The target was the glycosyl hydrolase family 98 putative carbohydrate-binding module domain-containing protein from Caldicellulosiruptor, possibly a single domain of it.

Target sequence: MIREGSYYEFGFNSTDAVVNGKKFYKNIWWYDRAYKDRKFRLIYKLHGKYAKFQFKYGVLDSSGKGVRGAVRIYGDNELLGEYTCELYDDPKSATLNISGVNYLTVEFESLVDNGEKIYMSICDPLLIP

Starting minibinder sequence: MTKEEIKKLAKELAEELKKRGLFVQFESNPEKAMAFIGVQTDDPEKAIAIKIYLDENGKLKIKISKMPLLIPSKGEEE

Here is the predicted structure of the unmutated complex.
Amino acid sequence: MIREGSYYEFGFNSTDAVVNGKKFYKNIWWYDRAYKDRKFRLIYKLHGKYAKFQFKYGVLDSSGKGVRGAVRIYGDNELLGEYTCELYDDPKSATLNISGVNYLTVEFESLVDNGEKIYMSICDPLLIP
Amino acid sequence: MTKEEIKKLAKELAEELKKRGLFVQFESNPEKAMAFIGVQTDDPEKAIAIKIYLDENGKLKIKISKMPLLIPSKGEEE
């Protein structure tokens, strides 16, 4: 299955993933300009093998002023959790029940339309059988 | 090679991988000559990303990396 999307930039395990001064070496990160409807999704095929998903999240300190974003987690197209964060918020933690989930979607979205740089990250992600 | 040609090449590769039964996610950058192809089999620990782009000198680059799905745990191994 091919899923089409657009993004400005994303990557994995950046050494520059810093959330309010706390550095994370294991991460999924996204960058865009903070315009309306800018979002990015990654989709993982889990085959129902895991019971829990744990992670931390935040807006990276490399972002411009006044940015705010959302992290959303979907299991098989059902919203499992929605988390918001602002520049300079401390990293926050989440744990989700993903029992039986075949497709896990991680979504980042800008919640502001100010054209600043927005960097967001999921840090220390952990799948638990 | 232009940014549109890079995206077309990457999309054609993604379609071919899909035909071979792989789970494929295609992403393109709207402003840069850059595309990503995420490729997965039955093992999420072995997912890879293929980045296809032009560098600052206009030279075609292909970078293949692990696309760490979420860090898996078996409970007893953590």

All structures and binding outcomes here were predicted by computer, and none was measured in an experiment.

Round 1 tried P30N + E31F + D42Y, which was predicted to be affinity-neutral. In a binder loop, Pro30 had rested against target Ser6, whereas Asn30 made a backbone hydrogen bond with target Tyr8. Binder Glu31 had only grazed Tyr8, and Phe31 lay across target Tyr8, Glu9 and Phe10. However, binder Tyr42 lost most of the contact Asp42 had made with target His47, and the binder's first helix lost its salt bridge to target Glu4. Gains and losses may have cancelled, and the starting design remained the baseline.

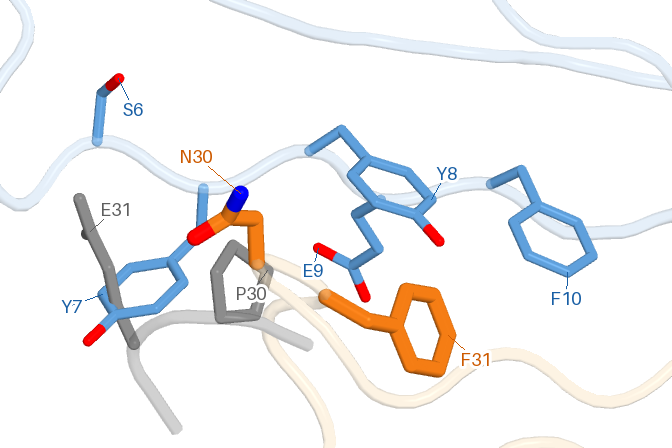
E31F and P30N near target Ser6 to Phe10, with the old binder laid onto the new pose, old side chains gray, new ones orange and target residues blue. Throughout, dashed lines are the polar contacts of just the one model drawn; the discussion ignores those that don't recur across predictions.

In round 2, following A14I + N29F, predicted affinity decreased. Ala14, in the binder's first helix, had only brushed target Ile2, while binder loop residue Asn29 had hydrogen-bonded to the backbone of target Tyr8. A phenylalanine side chain cannot make that bond, but the variant had no reliable pose, so neither mutation could be singled out.

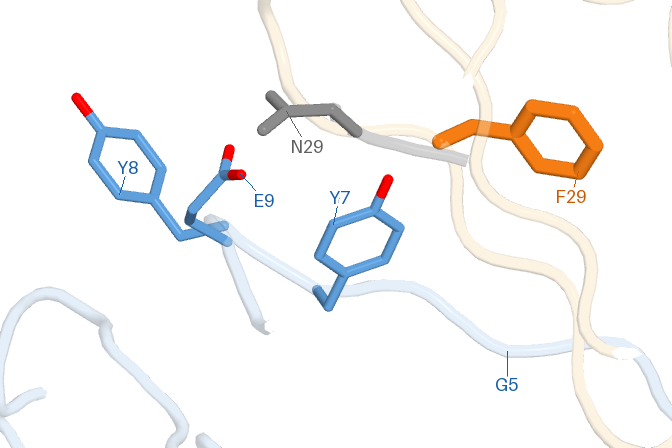
N29F near target Tyr7, Tyr8 and Glu9, with the variant laid onto the earlier design's pose.

Round 3, F23R, gave a worse predicted binder. Phe23, on the binder's first strand, had sat against target Met1, Ile43, Lys45 and Tyr103. The variant could not be placed with confidence, but a charged arginine probably suited this largely greasy patch, with a lysine beside it, less well than an aromatic ring.

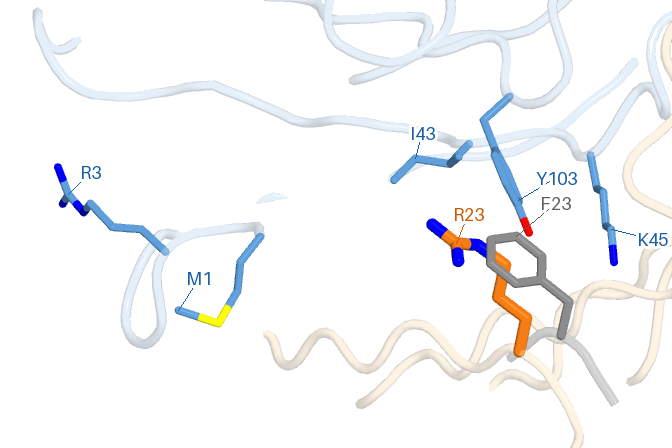
F23R with target Met1, Arg3, Ile43, Lys45 and Tyr103.

Following P72A in round 4, the modelled complex was more stable. Pro72, in the binder's tail, had leaned on target Tyr50. Ala72 instead lay against target Leu126 and Ile128 and formed a backbone hydrogen bond with Leu127. Proline has no amide hydrogen and restricts the chain, so removing it plausibly let the tail pair with this target strand. The variant became the baseline.

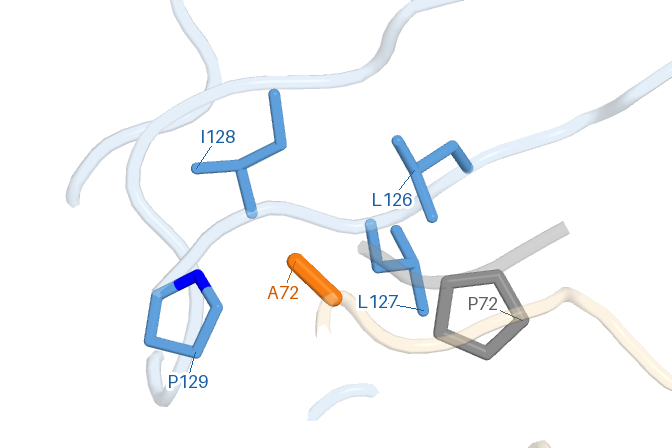
P72A beside target Leu126 to Pro129, with the old binder laid onto the new pose.

In round 5, predicted affinity after F36A stood far below that of the baseline. Phe36, on the binder's second strand, had covered target Phe10 and Leu42, and no dependable pose emerged without it. A methyl group presumably could not fill the ring's place between these hydrophobic residues.

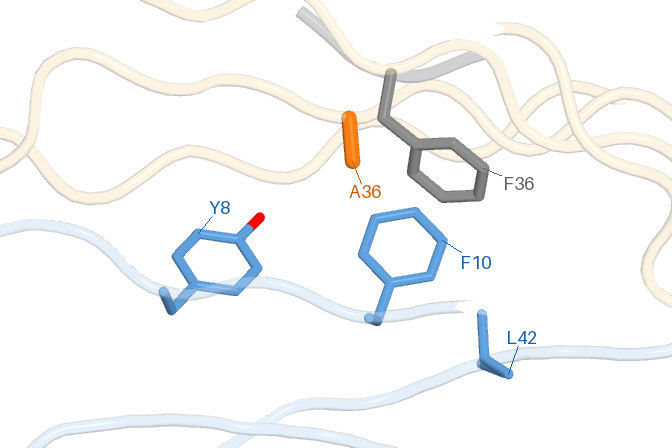
F36A with target Tyr8, Phe10 and Leu42.

Round 6 brought N29H + T41D + L70S, predicted to be strongly affinity-enhancing. Binder Asn29 had by now only skimmed target Ser6 to Tyr8, whereas His29 packed against Tyr8 and hydrogen-bonded to its backbone. Binder Thr41 had been near target His47, and Asp41 made no lasting contact. In the binder's tail, Ser70 kept the backbone bonds to target Pro125 and Leu127 but traded the packing of Leu70 for a hydrogen bond to target Lys26. Polar groups may have suited both loop sites, though the credit could not be divided. All three mutations entered the baseline.

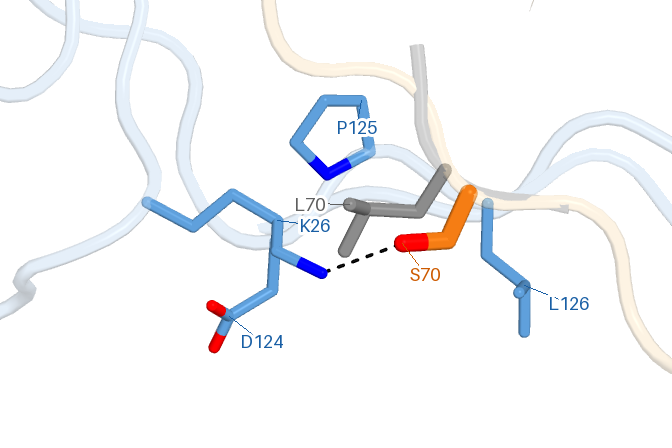
L70S with target Lys26, Asp124, Pro125 and Leu126.

In round 7, with E27Q + E31D + M67P, computed affinity fell. On the binder's first strand, Glu27 had hydrogen-bonded to target Tyr8, and Gln27 turned instead to target Gly5, Tyr7, Phe40 and the Arg41 backbone. Binder position 31 had no stable contact before or after. Binder loop residue Met67 had reached target Phe12, Leu42 and Tyr44, and the shorter proline missed Leu42. Either lost contact could have mattered.

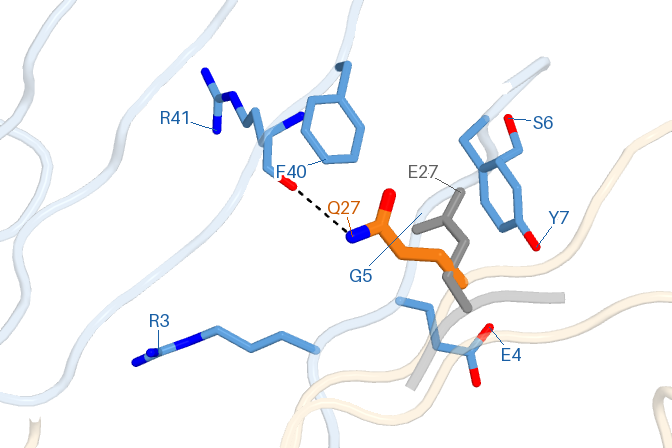
E27Q with target Arg3 to Tyr7, Phe40 and Arg41.

Round 8, A49R, yielded a much worse predicted binder. Ala49, on the binder's third strand, had touched target Phe12. Arg49 kept that contact, added target Phe10 and bonded to its backbone, but binder Lys51 lost its own bond to that backbone and binder Lys32 lost its salt bridge to target Glu9. The long, charged side chain seemed to gain contacts at its neighbours' expense.

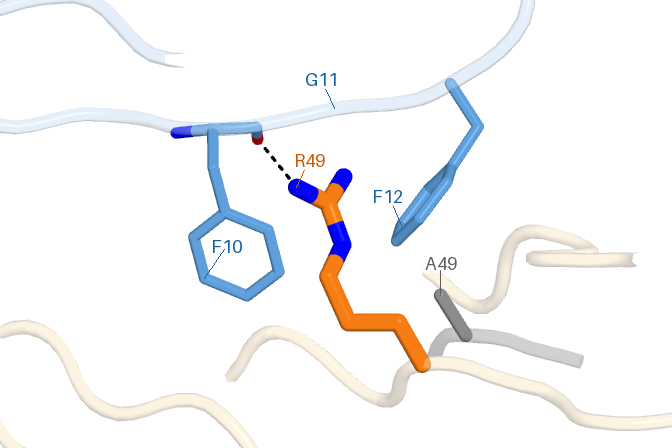
A49R with target Phe10, Gly11 and Phe12.

Following F26M + P30T + M67F in round 9, the complex was predicted to be far less stable. Binder Phe26 had made no regular contact, and Met26 just reached target Met1. Binder position 30 exchanged packing on target Gly5 for a hydrogen bond to Ser6. Binder Phe67 met the same target residues as Met67, but nearby binder Ala47, Ser65 and Leu69 lost contacts. The rigid ring may have crowded them, though the cause was not isolated.

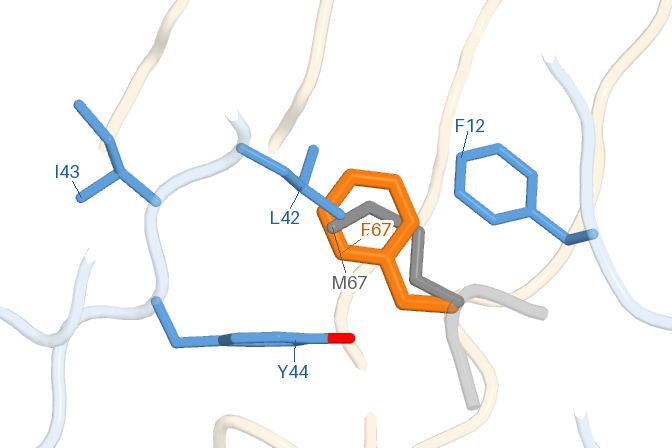
M67F with target Phe12, Leu42, Ile43 and Tyr44.

In round 10, predicted affinity after D42E stood about level with that of the baseline. Both acids hydrogen-bonded from this binder loop to target His47, although glutamate no longer packed against it. The site apparently tolerated the extra length, and Asp42 stayed.

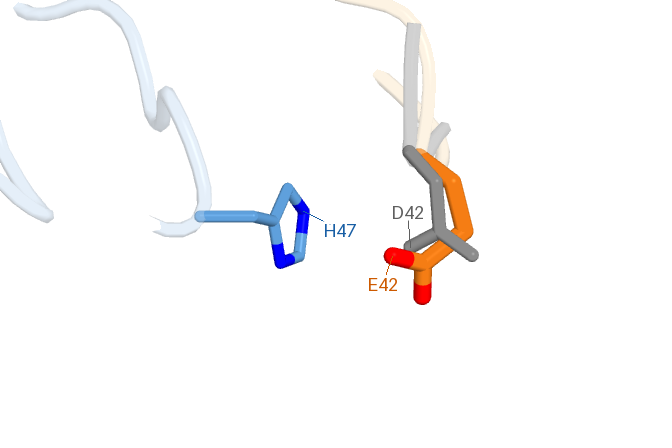
D42E with target His47.

Round 11 tested Q25A, which was computed to be strongly affinity-reducing. Gln25, on the binder's first strand, had lain against target Ile43 and hydrogen-bonded to its backbone, and the alanine variant found no convincing pose. A side-chain amide can satisfy a backbone group that binding hides from water, which probably made Gln25 hard to spare.

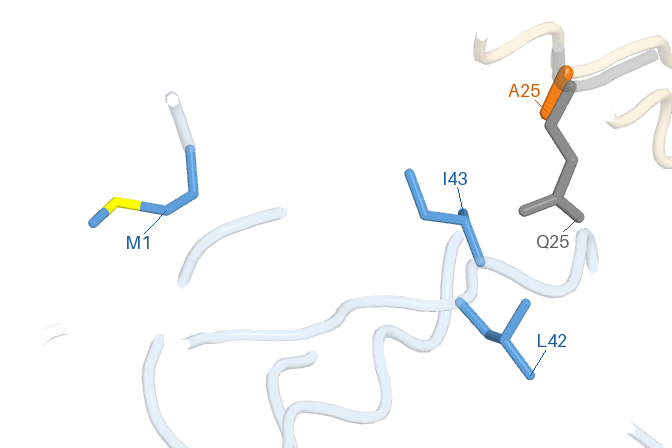
Q25A with target Met1, Leu42 and Ile43.

With A49G + I71V in round 12, predicted affinity increased. Binder Gly49 gave up alanine's contact with target Phe12, while Val71, in the binder's tail, met target Tyr50, Leu127 and Pro129 just as isoleucine had. Smaller residues may have eased the fit, but the contacts did not explain the gain. Both mutations were carried into the baseline.

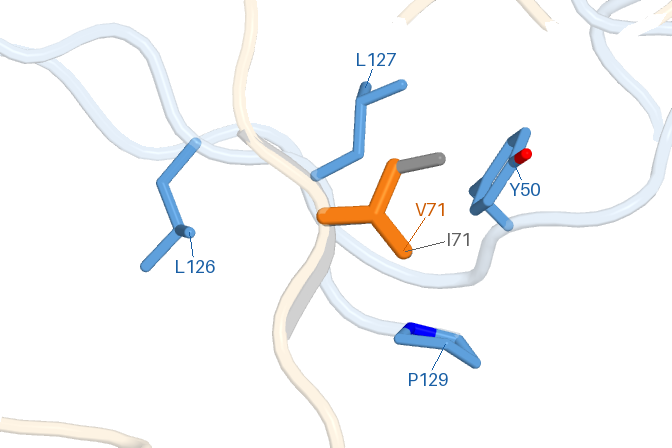
I71V with target Tyr50, Leu126, Leu127 and Pro129.

Round 13, M67A + S70L + V71I, produced a far worse binder in the prediction. Binder Ala67 retained target Phe12 and Tyr44 but fell short of Leu42. Binder Leu70 kept its backbone pairing without serine's bond to target Lys26, and Ile71 had the same partners as valine. The loss might have reflected the shortened side chain at 67, the undoing of earlier mutations at 70 and 71, or both.

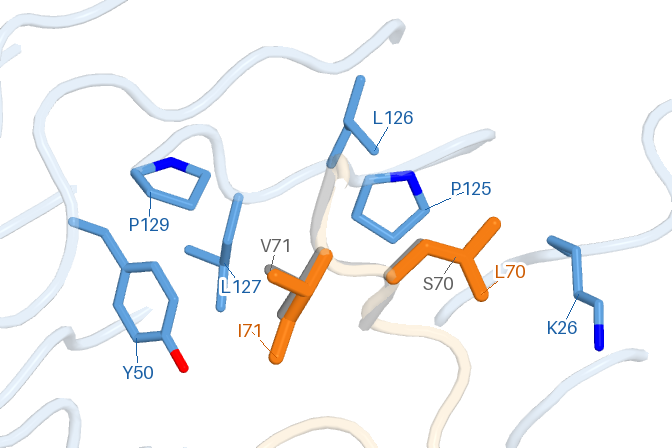
V71I and S70L with target Lys26, Tyr50, Pro125 to Leu127 and Pro129.

Following S65V + M67I in round 14, the modelled complex was much less stable. On the binder's fourth strand, position 65 moved from target Phe12 to Phe10. Binder Ile67 touched both rings and made a backbone bond to target Tyr44, but missed Leu42. Farther off, binder Glu27, His29 and Lys32 lost their polar links to target Tyr8 and Glu9. Branching close to the backbone may have pushed the partners out of alignment.

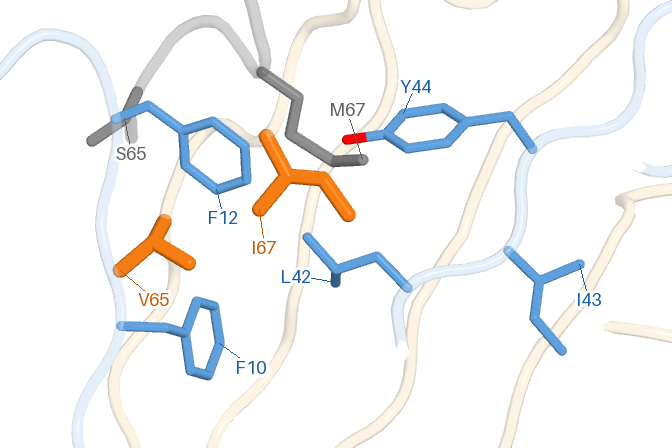
M67I and S65V with target Phe10, Phe12 and Leu42 to Tyr44.

In round 15, predicted affinity after P30F + D42A stood below that of the baseline. Binder Pro30 had rested on target Tyr8, and Phe30 added packing and a backbone bond with Tyr7. Binder Ala42 lost aspartate's hydrogen bond to target His47, and binder Lys51 no longer packed on target Phe10. Those losses may have outweighed the new aromatic contact.

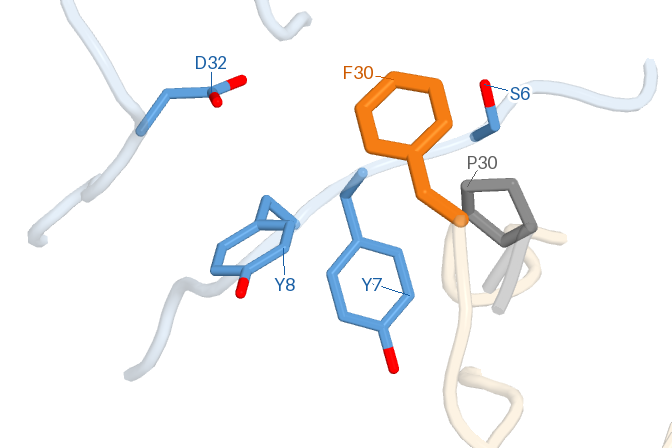
P30F with target Ser6, Tyr7, Tyr8 and Asp32.

Round 16 combined A47V + S65V, predicted to be strongly affinity-reducing. Binder loop residue 47 still touched target Tyr44, but binder Val65 lost serine's contact with target Phe12. The pose shifted, and binder Phe23 and Phe36 came away from target Tyr44 and Phe12, respectively. Added bulk beside these rings plausibly displaced the binder.

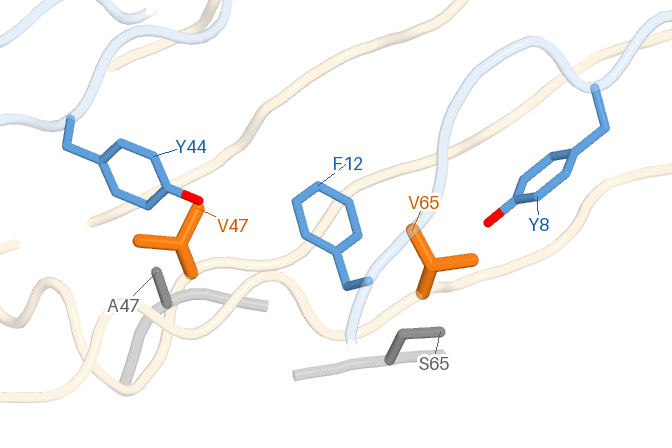
A47V and S65V with target Tyr8, Phe12 and Tyr44.

In round 17, after M67D + P68S, computed affinity dropped sharply. Binder Asp67 hydrogen-bonded to target Tyr44 but lost Leu42. Binder Pro68 had nestled among target Phe12, Asn13, Asn27 and Ile28, whereas Ser68 bonded to the asparagines and left Phe12 and Ile28. The new hydrogen bonds probably could not repay the lost hydrophobic packing and the cost of putting a charge in a greasy site.

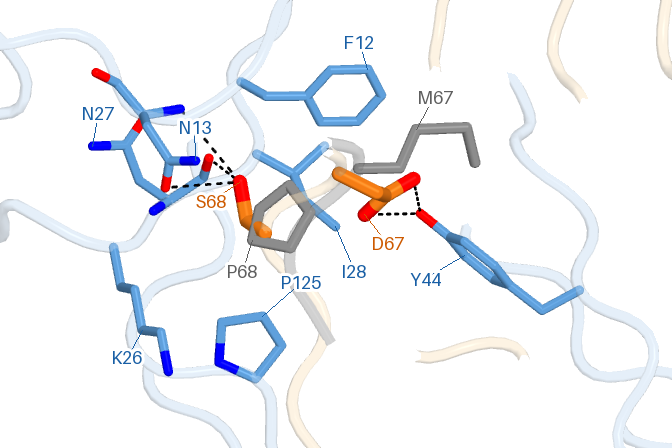
P68S and M67D with target Phe12, Asn13, Lys26 to Ile28, Tyr44 and Pro125.

Round 18, A47V alone, gave a worse predicted binder. Valine touched target Tyr44 as alanine had, but binder Phe23, Asp42 and Pro44 lost packing on target Tyr44, His47 and Leu46, respectively, hinting at a tight space. The penalty was smaller than in round 16, suggesting that S65V had added to it there.

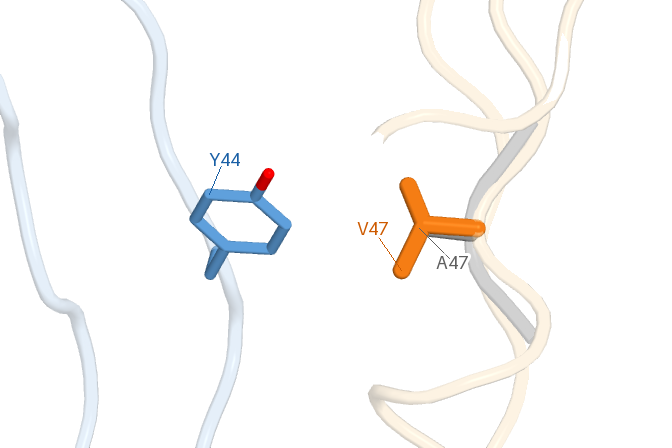
A47V with target Tyr44.

Following P44E in round 19, the complex was predicted to be far less stable. Binder loop residue Pro44 had fitted against target Leu46, Tyr50 and Leu127. Glu44 made a salt bridge with target Lys49 and a hydrogen bond to Tyr50, but left both leucines, and binder Asp42 lost target His47. An exposed salt bridge was probably poor compensation for proline's nonpolar fit and its stiffening of the loop.

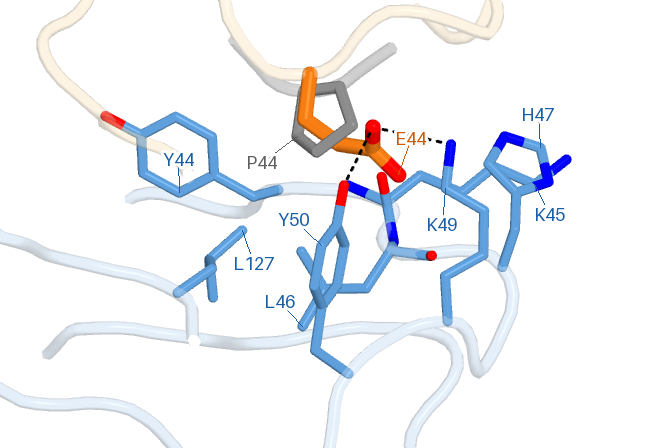
P44E with target Tyr44 to His47, Lys49, Tyr50 and Leu127.

The best design overall was the baseline from round 12, carrying N29H + T41D + A49G + L70S + I71V + P72A. It had a confidently modelled interface and was predicted to bind far better than the starting design.

Final sequence: MTKEEIKKLAKELAEELKKRGLFVQFESHPEKAMAFIGVQDDDPEKAIGIKIYLDENGKLKIKISKMPLSVASKGEEE

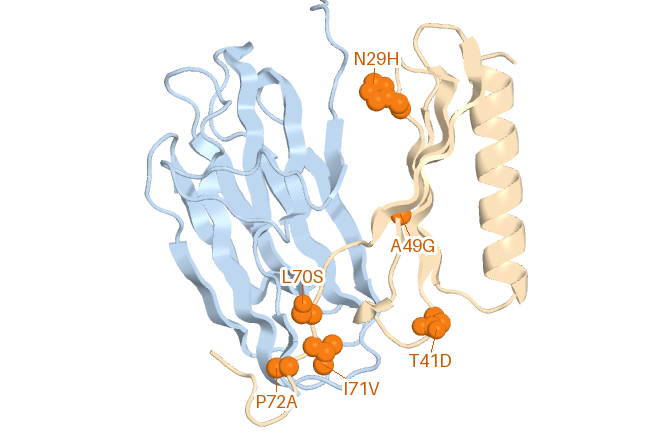
The whole final complex, with the target pale blue, the binder pale orange and side chains that differ from the start as orange spheres.

Taken together, the predictions favored close nonpolar packing on this target, supported by hydrogen bonds to its backbone. Single mutations gave the clearest evidence: binder position 23 preferred an aromatic ring against target Ile43, Lys45 and Tyr103, position 36 a ring over target Phe10 and Leu42, position 25 a glutamine reaching the target Ile43 backbone, and position 44 a proline against target Leu46, Tyr50 and Leu127. Alanine at binder position 72 was favored over proline, apparently helping the tail pair with the target backbone at Leu127.

Other preferences rested on combined mutations and were less certain. These were a flexible methionine at binder position 67 spanning target Phe12, Leu42 and Tyr44, with proline next to it at 68; binder Glu27 and His29 bonding to target Tyr8; and binder Ser70 facing target Lys26, followed by Val71. Either acid served at binder position 42, opposite target His47.

The predictions argued against enlarging binder positions 47 and 49, and probably 65, beside target Phe12 and Tyr44, and against trading hydrophobic packing for charged groups, even when these made new hydrogen bonds or salt bridges.